# Nanobody mutations against an AsnC/Lrp ligand-binding domain

The surface covered by this nanobody ran across several β-strands, their adjoining loops and one side of a helix. The strands carried many hydrophobic side chains, the loops included tyrosines, and the helix presented both acidic and basic groups. The target was a transcription regulator AsnC/Lrp ligand binding domain-containing protein from the TACK group, possibly represented here by a single domain.

Target sequence: MPSAYVMFNVSSGSEDLILEKLRSIPEVQEACFSYGIYDLVVKIKTDSMEQLKELVSHRLRTMTNVISTLTLIQVEQTKIIVNT

Starting nanobody: QVQLVESGGGLVQAGGSLRLSCAASGLTFGFYDMAWFRRAPGKEREFVAAIIPVFGPTYYADSVKGRFTISRDHAKNTVSLQMNSLRPEDTAVYYCAAIRPNDKDLSFEPSAVAYWGQGTRVTVSA

Backbone model:
């Protein structure tokens, strides 16, 4: 079950429009405003890597008012369990 | 239609603990700054705690730091407030709130709240 964080730069004043569009996409789980060089941080989860690539490349990156994106694909973390 | 429903309030002795819960319908918590506010008798609503989507940073009013812990369960679409070491001055109606996301500072003012719950009463006896 692949997941990723997608950072967005968007046209000035379009943040609410982009958030509204993101709410309609089932694979988008969370979104918040970012302070810094990106405007929004979005967490996505898909059933397959192919679906993840399709979502990012053809649906998210191409949205009107999106200037650029940076995608960080999340790899499964190794857990360290400490018994005390 | 958005509904925020609080639960877990009640009467507790000073030094005790309570866990409040807020369940949402009609919205996904992952798109809102989720917060708890409280209103003591004769006072204005005041900020208690907030949790931000994605990475989950938390913020607390100075009066509750170290005693209260806000958390969320994305799968259940709930936010919780664990209240430990309760004091009589914590007596209030506690409200769950969904704060509209925007590019402004993290001020957590009541005027920024998009949706309020109905509130759950917490009474802390001496």
């Amino acid at each position: 079950m692949p997941s990723a964080y997608v950072m967005f730069n968007v046209s000035s004043g379009s943040e609410d429009l982009i958030l509204e569009k993101l709410r309609s996409i089932p694979e988008v789980q969370e979104a918040c405003f970012s302070y810094g060089i990106y405007d929004l941080v979005v967490k996505i989860k898909t059933d397959s890597m192919e679906q993840l690539k399709e979502l990012v490349s053809h649906r998210l990156r191409t949205m009107t008012n999106v200037i650029s994106t940076l995608t960080l694909i999340q790899v499964e973390q190794t857990k360290i369990i400490v018994n005390t | 239609q958005v509904q925020l429903v609080e639960s877990g309030g009640g009467l507790v002795q000073a030094g005790g603990s309570l866990r409040l819960s807020c369940a949402a319908s009609g919205l996904t918590f992952g798109f809102y700054d989720m917060a708890w506010f409280r209103r003591a008798p004769g006072k204005e609503r005041e900020f208690v705690a907030a949790i931000i989507p994605v990475f989950g940073p938390t913020y607390y009013a100075d009066s509750v730091k170290g005693r209260f812990t806000i958390s969320r369960d994305h799968a259940k679409n709930t936010v919780s407030l664990q209240m430990n070491s309760l004091r009589p001055e914590d007596t209030a109606v506690y409200y769950c709130a969904a704060i509209r996301p925007n590019d402004k500072d993290l001020s957590f003012e009541p005027s920024a709240v998009a949706y309020w719950g109905q509130g759950t009463r917490v009474t802390v006896s001496a």

All structures and outcomes were predictions, unsupported by any binding measurement. Residues were numbered sequentially along each chain, without an antibody numbering scheme. Each round mutated the binding loops (CDRs) of the current lead, initially the starting nanobody, which could not be placed reliably on the target.

## Round 1: Arg100 to Tyr, Pro101 to Arg

Mutating arginine 100 to tyrosine and proline 101 to arginine was expected to hurt. The pair shifted a positive charge along CDR3 and removed a backbone constraint. Neither design had a dependable placement, so contacts could not explain the result.

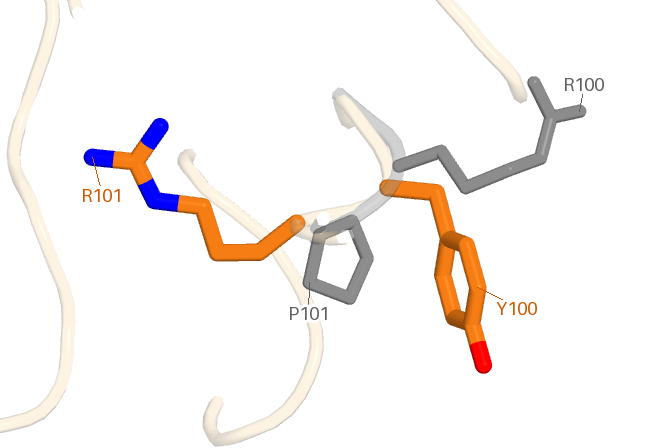
Arg100 to Tyr and Pro101 to Arg, with the old binder laid onto the new pose, old side chains gray and new ones orange; target residues, blue elsewhere, were too distant to draw. Throughout, dashed lines are the polar contacts of just the one model drawn; the text follows the consensus of the predictions, so the two can differ.

## Round 2: Phe31 to Ile, Val54 to Leu, Asp103 to Arg

Together, phenylalanine 31 to isoleucine, valine 54 to leucine and aspartate 103 to arginine were expected to hurt. CDR1 lost a ring, CDR2 gained bulk and a CDR3 charge was reversed. The placement remained uncertain, and the individual effects could not be separated.

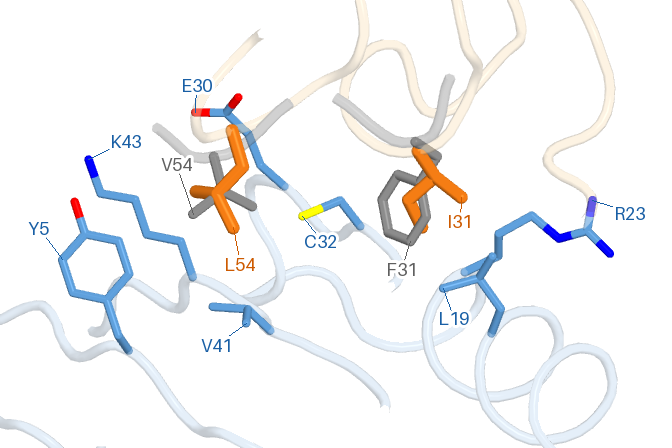
Val54 to Leu and Phe31 to Ile, with target residues including Tyr5, Leu19, Arg23 and Val41.

## Round 3: Gly30 to Arg, Pro101 to Ser, Lys104 to Phe

The next variant combined glycine 30 to arginine, proline 101 to serine and lysine 104 to phenylalanine, a set expected to hurt. Replacing glycine and proline may have altered the shapes available to CDR1 and CDR3, but no reliable interface emerged to check this.

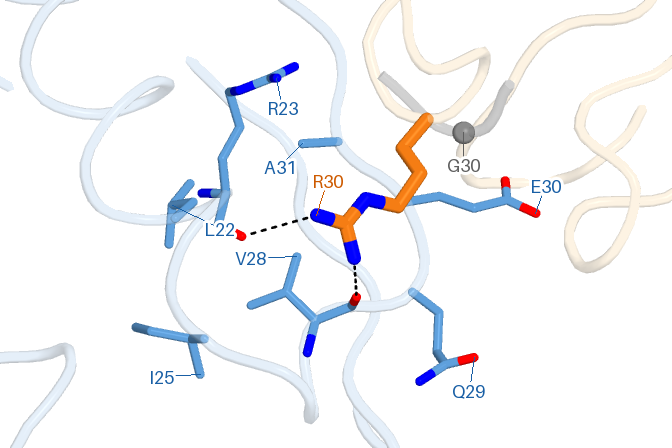
Gly30 to Arg, with target residues including Arg23, Val28 and Ala31.

## Round 4: Asn102 to Asp, Leu106 to Tyr

Changing asparagine 102 to aspartate and leucine 106 to tyrosine was expected to hurt. An extra negative charge and a larger, more polar side chain in CDR3 left the nanobody's position unresolved.

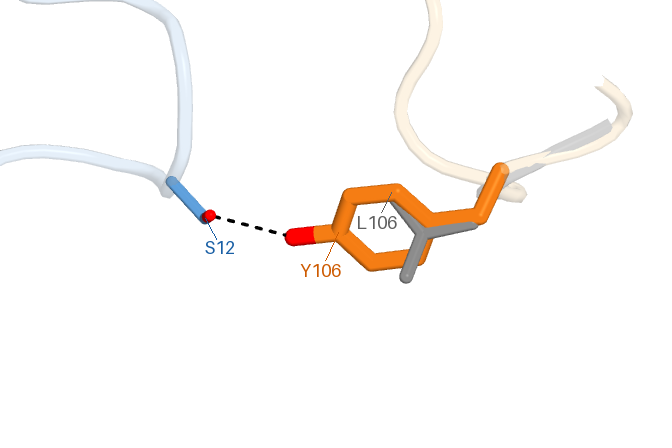
Leu106 to Tyr near target Ser12, with the old binder laid onto the new pose.

## Round 5: Thr28 to Leu

On its own, threonine 28 to leucine was expected to hurt. It exchanged a small hydroxyl-bearing side chain in CDR1 for a hydrophobic one, with no trustworthy contacts to explain the cost.

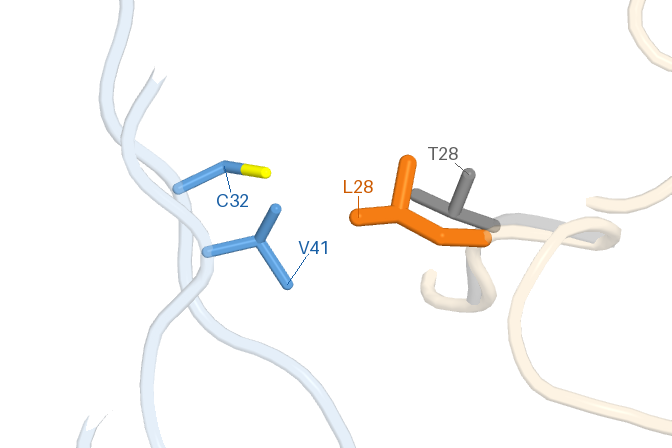
Thr28 to Leu near target Cys32 and Val41, with the old binder laid onto the new pose.

## Round 6: Phe31 to Ile

Phenylalanine 31 to isoleucine, now tested alone, was expected to hurt. This suggested that the CDR1 position preferred a flat ring to a branched aliphatic chain, although the complex was too uncertain to show why. The starting nanobody remained the current lead.

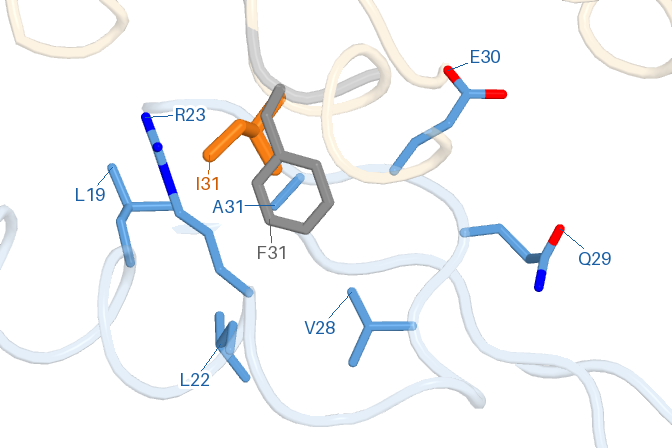
Phe31 to Ile, with target residues including Leu19, Leu22, Arg23 and Val28.

## Round 7: Asp103 to Gln, Asp105 to Ser

Mutating aspartate 103 to glutamine and aspartate 105 to serine was expected to help, and this variant became the current lead.

The nanobody now had a credible placement. In CDR3, Gln103 lay against target Glu15 and Phe33, while Ser105 grazed target Tyr35. Removing negative charge plausibly eased repulsion from the target's acidic Glu15, Asp16 and Glu20, though neither mutation could be credited separately.

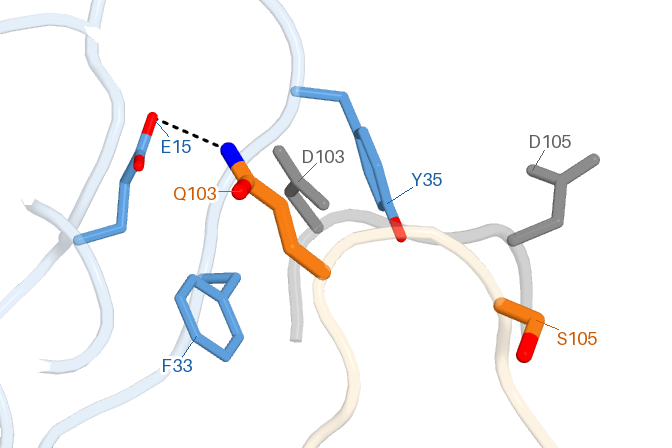
Asp103 to Gln and Asp105 to Ser, with target Glu15, Phe33 and Tyr35.

## Round 8: Arg100 to Tyr, Pro101 to Arg

Applied to the new lead, arginine 100 to tyrosine and proline 101 to arginine were expected to hurt. Binder Arg100 had lacked a consistent partner, but Pro101 had rested on target Phe33. The variant's placement was uncertain, and the old contacts alone did not explain why.

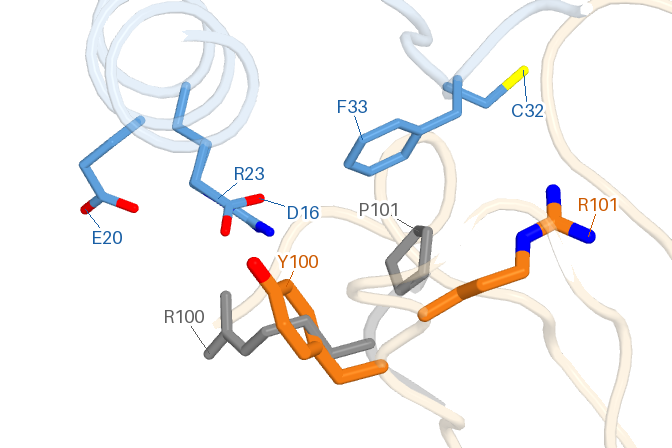
Pro101 to Arg and Arg100 to Tyr, with target Asp16, Glu20, Arg23, Cys32 and Phe33.

## Round 9: Gly30 to Ser, Phe31 to Val, Phe55 to Trp

The combination of glycine 30 to serine, phenylalanine 31 to valine and phenylalanine 55 to tryptophan was expected to hurt badly.

In the current lead, Gly30 formed a backbone-to-backbone hydrogen bond with target Ala31, and binder Phe31 nestled among target Leu19, Leu22, Arg23, Val28 and Ala31. Phe55 in CDR2 met target Tyr5 and Val41. The variant had no dependable placement, perhaps because valine underfilled its site or tryptophan crowded its neighbours.

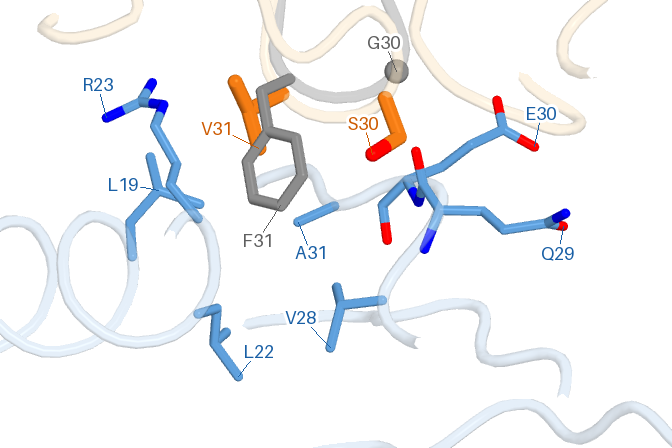
Phe31 to Val and Gly30 to Ser, laid onto the earlier design's pose, with target residues including Leu19, Arg23 and Ala31.

## Round 10: Gly30 to Leu, Phe31 to Trp, Gln103 to Thr

Glycine 30 to leucine, phenylalanine 31 to tryptophan and glutamine 103 to threonine were expected to hurt greatly. The interface became ill-defined. Added CDR1 bulk may have obstructed the close backbone approach to target Ala31, while threonine may have lacked the reach to meet target Glu15 and Phe33.

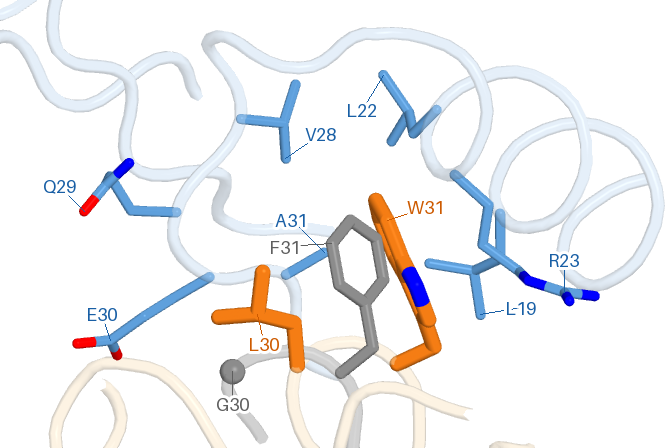
Phe31 to Trp and Gly30 to Leu, with target residues including Leu22, Arg23, Val28 and Ala31.

## Round 11: Thr28 to Ile, Asn102 to Asp

Pairing threonine 28 to isoleucine with asparagine 102 to aspartate was expected to hurt. Binder Thr28 had only brushed target Gln29, and binder Asn102 had lightly met target Phe33 and Tyr35, yet the placement became unreliable. Renewed negative charge in CDR3 was one possible cause; the loss of threonine, unfavorable in round 5, was another.

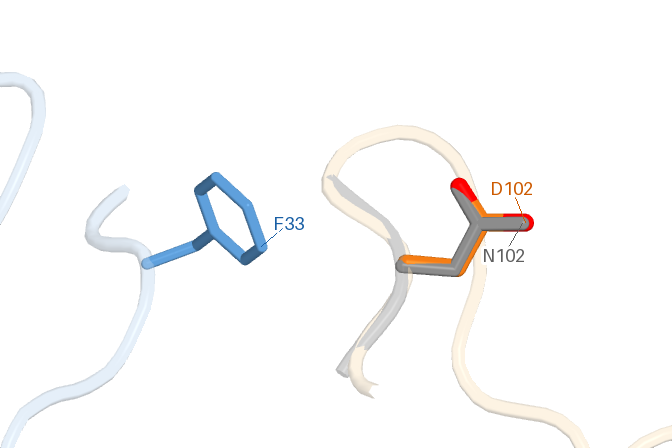
Asn102 to Asp beside target Phe33.

## Round 12: Pro101 to Arg, Gln103 to Arg

Changing proline 101 to arginine and glutamine 103 to arginine was expected to hurt.

Binder Arg101 lay against target Cys32 and Phe33 and hydrogen-bonded to the backbone of target Ala31. Binder Arg103 retained contact with target Phe33 but not Glu15. Elsewhere, hydrogen bonds formed to target Glu30 and Tyr35, while binder Phe31 lost target Leu19. These mixed changes did not clearly explain the outcome, and the round 7 design remained the current lead.

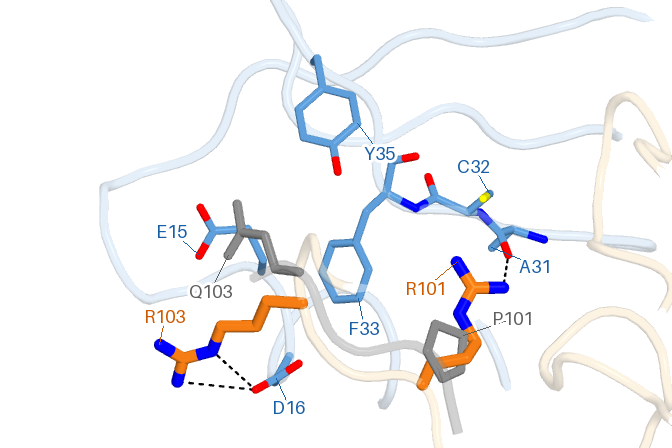
Pro101 to Arg and Gln103 to Arg, with target residues including Glu15, Ala31, Cys32 and Phe33.

## Round 13: Arg100 to Tyr, Pro101 to Arg, Asn102 to Arg

Together, arginine 100 to tyrosine, proline 101 to arginine and asparagine 102 to arginine were expected to help, and all three were carried forward.

Binder Tyr100 skimmed the target helix, Arg101 hydrogen-bonded to the backbone of target Phe33, and binder Arg102 formed a salt bridge with target Asp16. Binder Lys104 gained contact with target Ser34 and a salt bridge to target Asp39. In exchange, binder Phe31, Val54 and Gln103 lost their packing with target Leu19, Cys32 and Glu15, respectively.

This variant differed from that of round 8 only by Arg102, so that mutation made the combination favorable. Its positive charge probably suited the acidic part of the helix, though it was never tested without its companions.

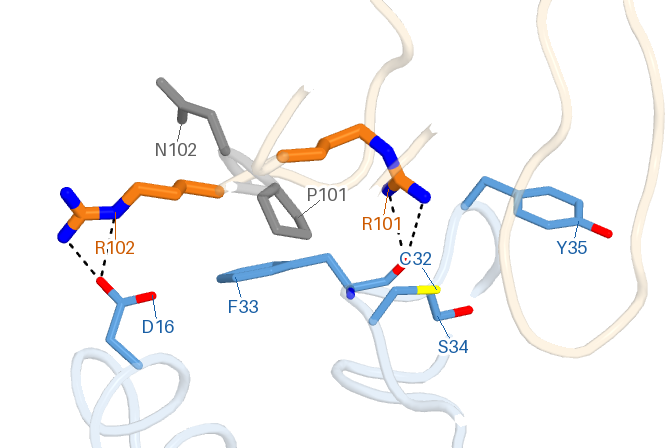
Pro101 to Arg and Asn102 to Arg, with target Asp16, Cys32, Phe33, Ser34 and Tyr35.

## Round 14: Ile52 to Leu

The single mutation isoleucine 52 to leucine was expected to help greatly, and it joined the current lead.

In CDR2, isoleucine had scarcely reached target Tyr35, whereas leucine settled against it. The two are isomers, but leucine branches farther from the backbone, which may have fitted the aromatic ring better.

The effects spread across the interface. Binder Phe31 gained contact with target Glu30 and a hydrogen bond from its backbone to target Arg23, and binder Val54 regained target Cys32. Binder His74 and Lys104 lost packing with target Gln29 and Ser34, respectively. The salt bridge from binder Arg102 to target Asp16 also disappeared, suggesting that this particular pairing was dispensable.

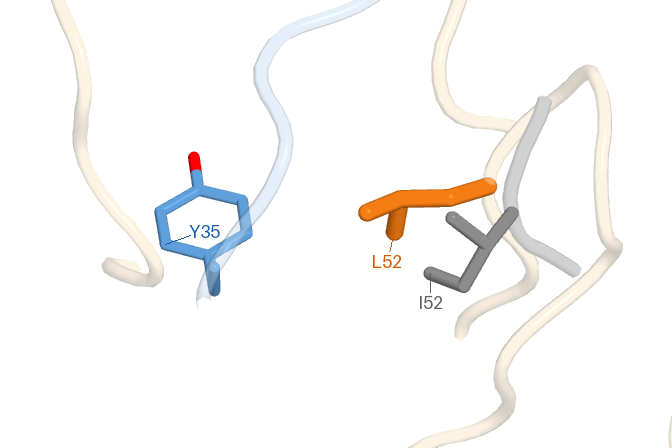
Ile52 to Leu beside target Tyr35.

## Round 15: Arg101 to Gly, Gln103 to Asp

Mutating arginine 101 to glycine and glutamine 103 to aspartate was expected to hurt severely.

Binder Arg101 had leaned on target Phe33 while its backbone hydrogen-bonded to target Arg23; glycine kept only a faint contact with that ring. Binder Gln103 had brushed target Asp16 and Phe33, but aspartate found no lasting partner. A looser, more acidic CDR3 plausibly suited this surface poorly. The salt bridge between binder Arg102 and target Asp16 returned without rescuing the variant.

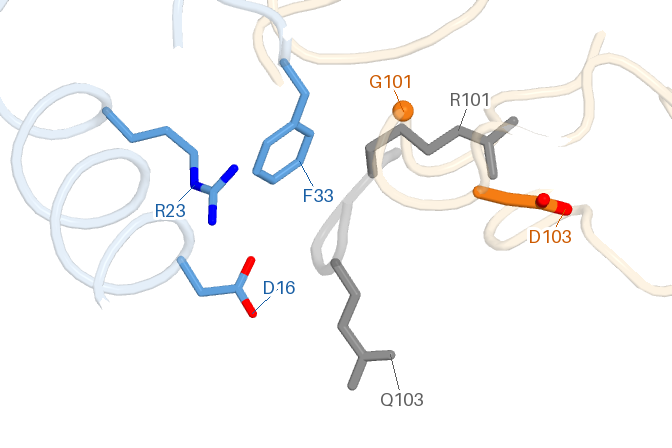
Arg101 to Gly and Gln103 to Asp, with target Asp16, Arg23 and Phe33.

## Round 16: Gly30 to Asp, Phe31 to Ser, Tyr100 to Phe

Glycine 30 to aspartate, phenylalanine 31 to serine and tyrosine 100 to phenylalanine were expected to hurt badly, and no reliable placement survived.

Binder Tyr100 had rested against target Glu20 and Arg23 and hydrogen-bonded to both, probably using the hydroxyl that phenylalanine lacks. In CDR1, serine removed the ring lying against target Arg23 and Val28, and aspartate introduced negative charge near target Glu30. Any of these could have contributed.

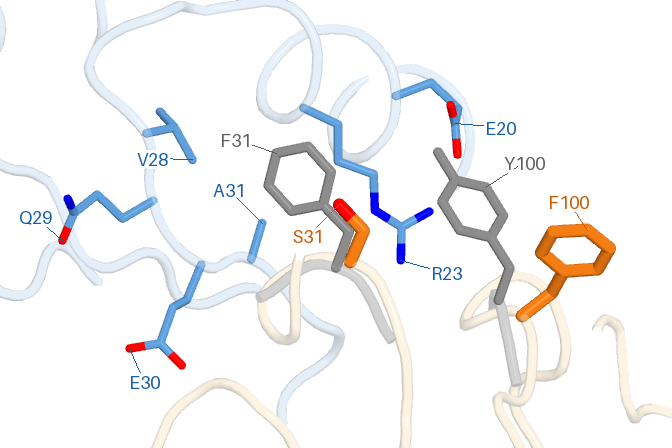
Phe31 to Ser and Tyr100 to Phe, laid onto the earlier design's pose, with target residues including Glu20, Arg23 and Val28.

## Round 17: Pro53 to Leu, Phe55 to Ile, Arg101 to Val

As a set, proline 53 to leucine, phenylalanine 55 to isoleucine and arginine 101 to valine were expected to hurt greatly.

Binder Pro53 had met target Cys32, binder Phe55 had covered target Tyr5, Met7 and Val41, and binder Arg101 had lain against target Phe33. Although every replacement was hydrophobic, the placement became uncertain, suggesting that this nonpolar surface also demanded the appropriate shape and reach.

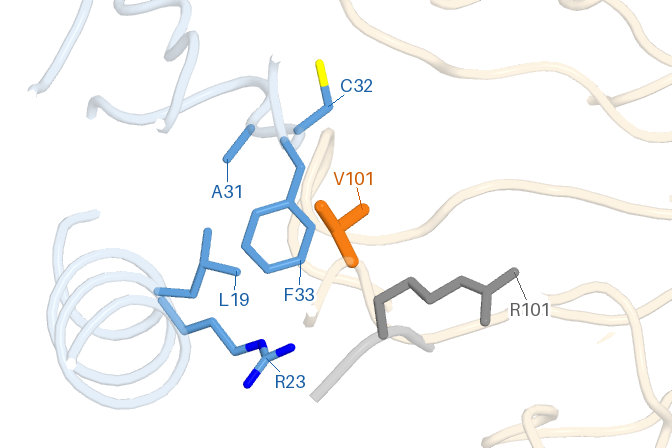
Arg101 to Val, with target Leu19, Arg23, Ala31, Cys32 and Phe33.

## The resulting nanobody

The best design overall came from round 14: QVQLVESGGGLVQAGGSLRLSCAASGLTFGFYDMAWFRRAPGKEREFVAAILPVFGPTYYADSVKGRFTISRDHAKNTVSLQMNSLRPEDTAVYYCAAIYRRQKSLSFEPSAVAYWGQGTRVTVSA

It differed from the start at Leu52, Tyr100, Arg101, Arg102, Gln103 and Ser105. Together these mutations were expected to help greatly, and the interface was predicted with confidence.

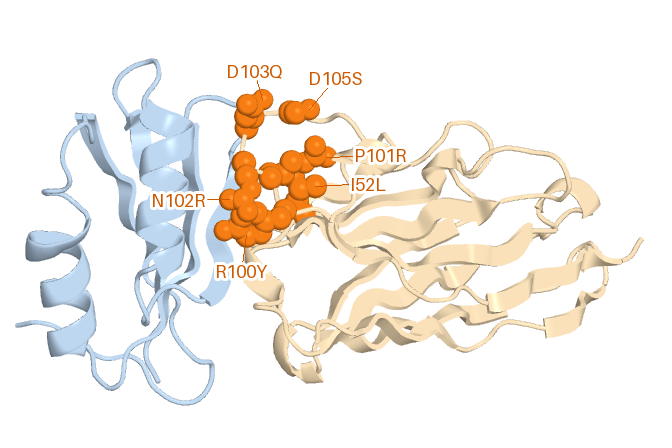
The whole final complex, with the target pale blue, the binder pale orange and side chains differing from the start as orange spheres.

## What this target wanted from a binder

In CDR1, the predictions favored glycine at position 30, pairing with the backbone of target Ala31, and phenylalanine at 31 against target Arg23, Val28, Glu30 and Ala31. In CDR2, they favored closely fitted hydrophobic side chains: Leu52 on target Tyr35, Pro53 on target Cys32, and Val54 and Phe55 over the strands around target Tyr5 and Val41. Framework His74 added contact with target Glu30.

In CDR3, they favored a hydrogen-bonding aromatic at 100 for target Glu20 and Arg23, and long basic side chains at 101 and 104 against target Phe33. Binder Leu106 and the backbone of Ser105 engaged target Tyr35. Arginine at 102 and neutral glutamine at 103 were also favored, despite lying outside the main final contacts.

The predictions argued against acidic residues at binder positions 102, 103 and 105, hydrophobic replacements for Thr28, enlarging Gly30, resizing Phe31 or Phe55, and shortening Arg101. Most of these cautions came from combined mutations, so they were less secure than the isolated preferences for threonine over leucine at 28, phenylalanine over isoleucine at 31, and leucine over isoleucine at 52.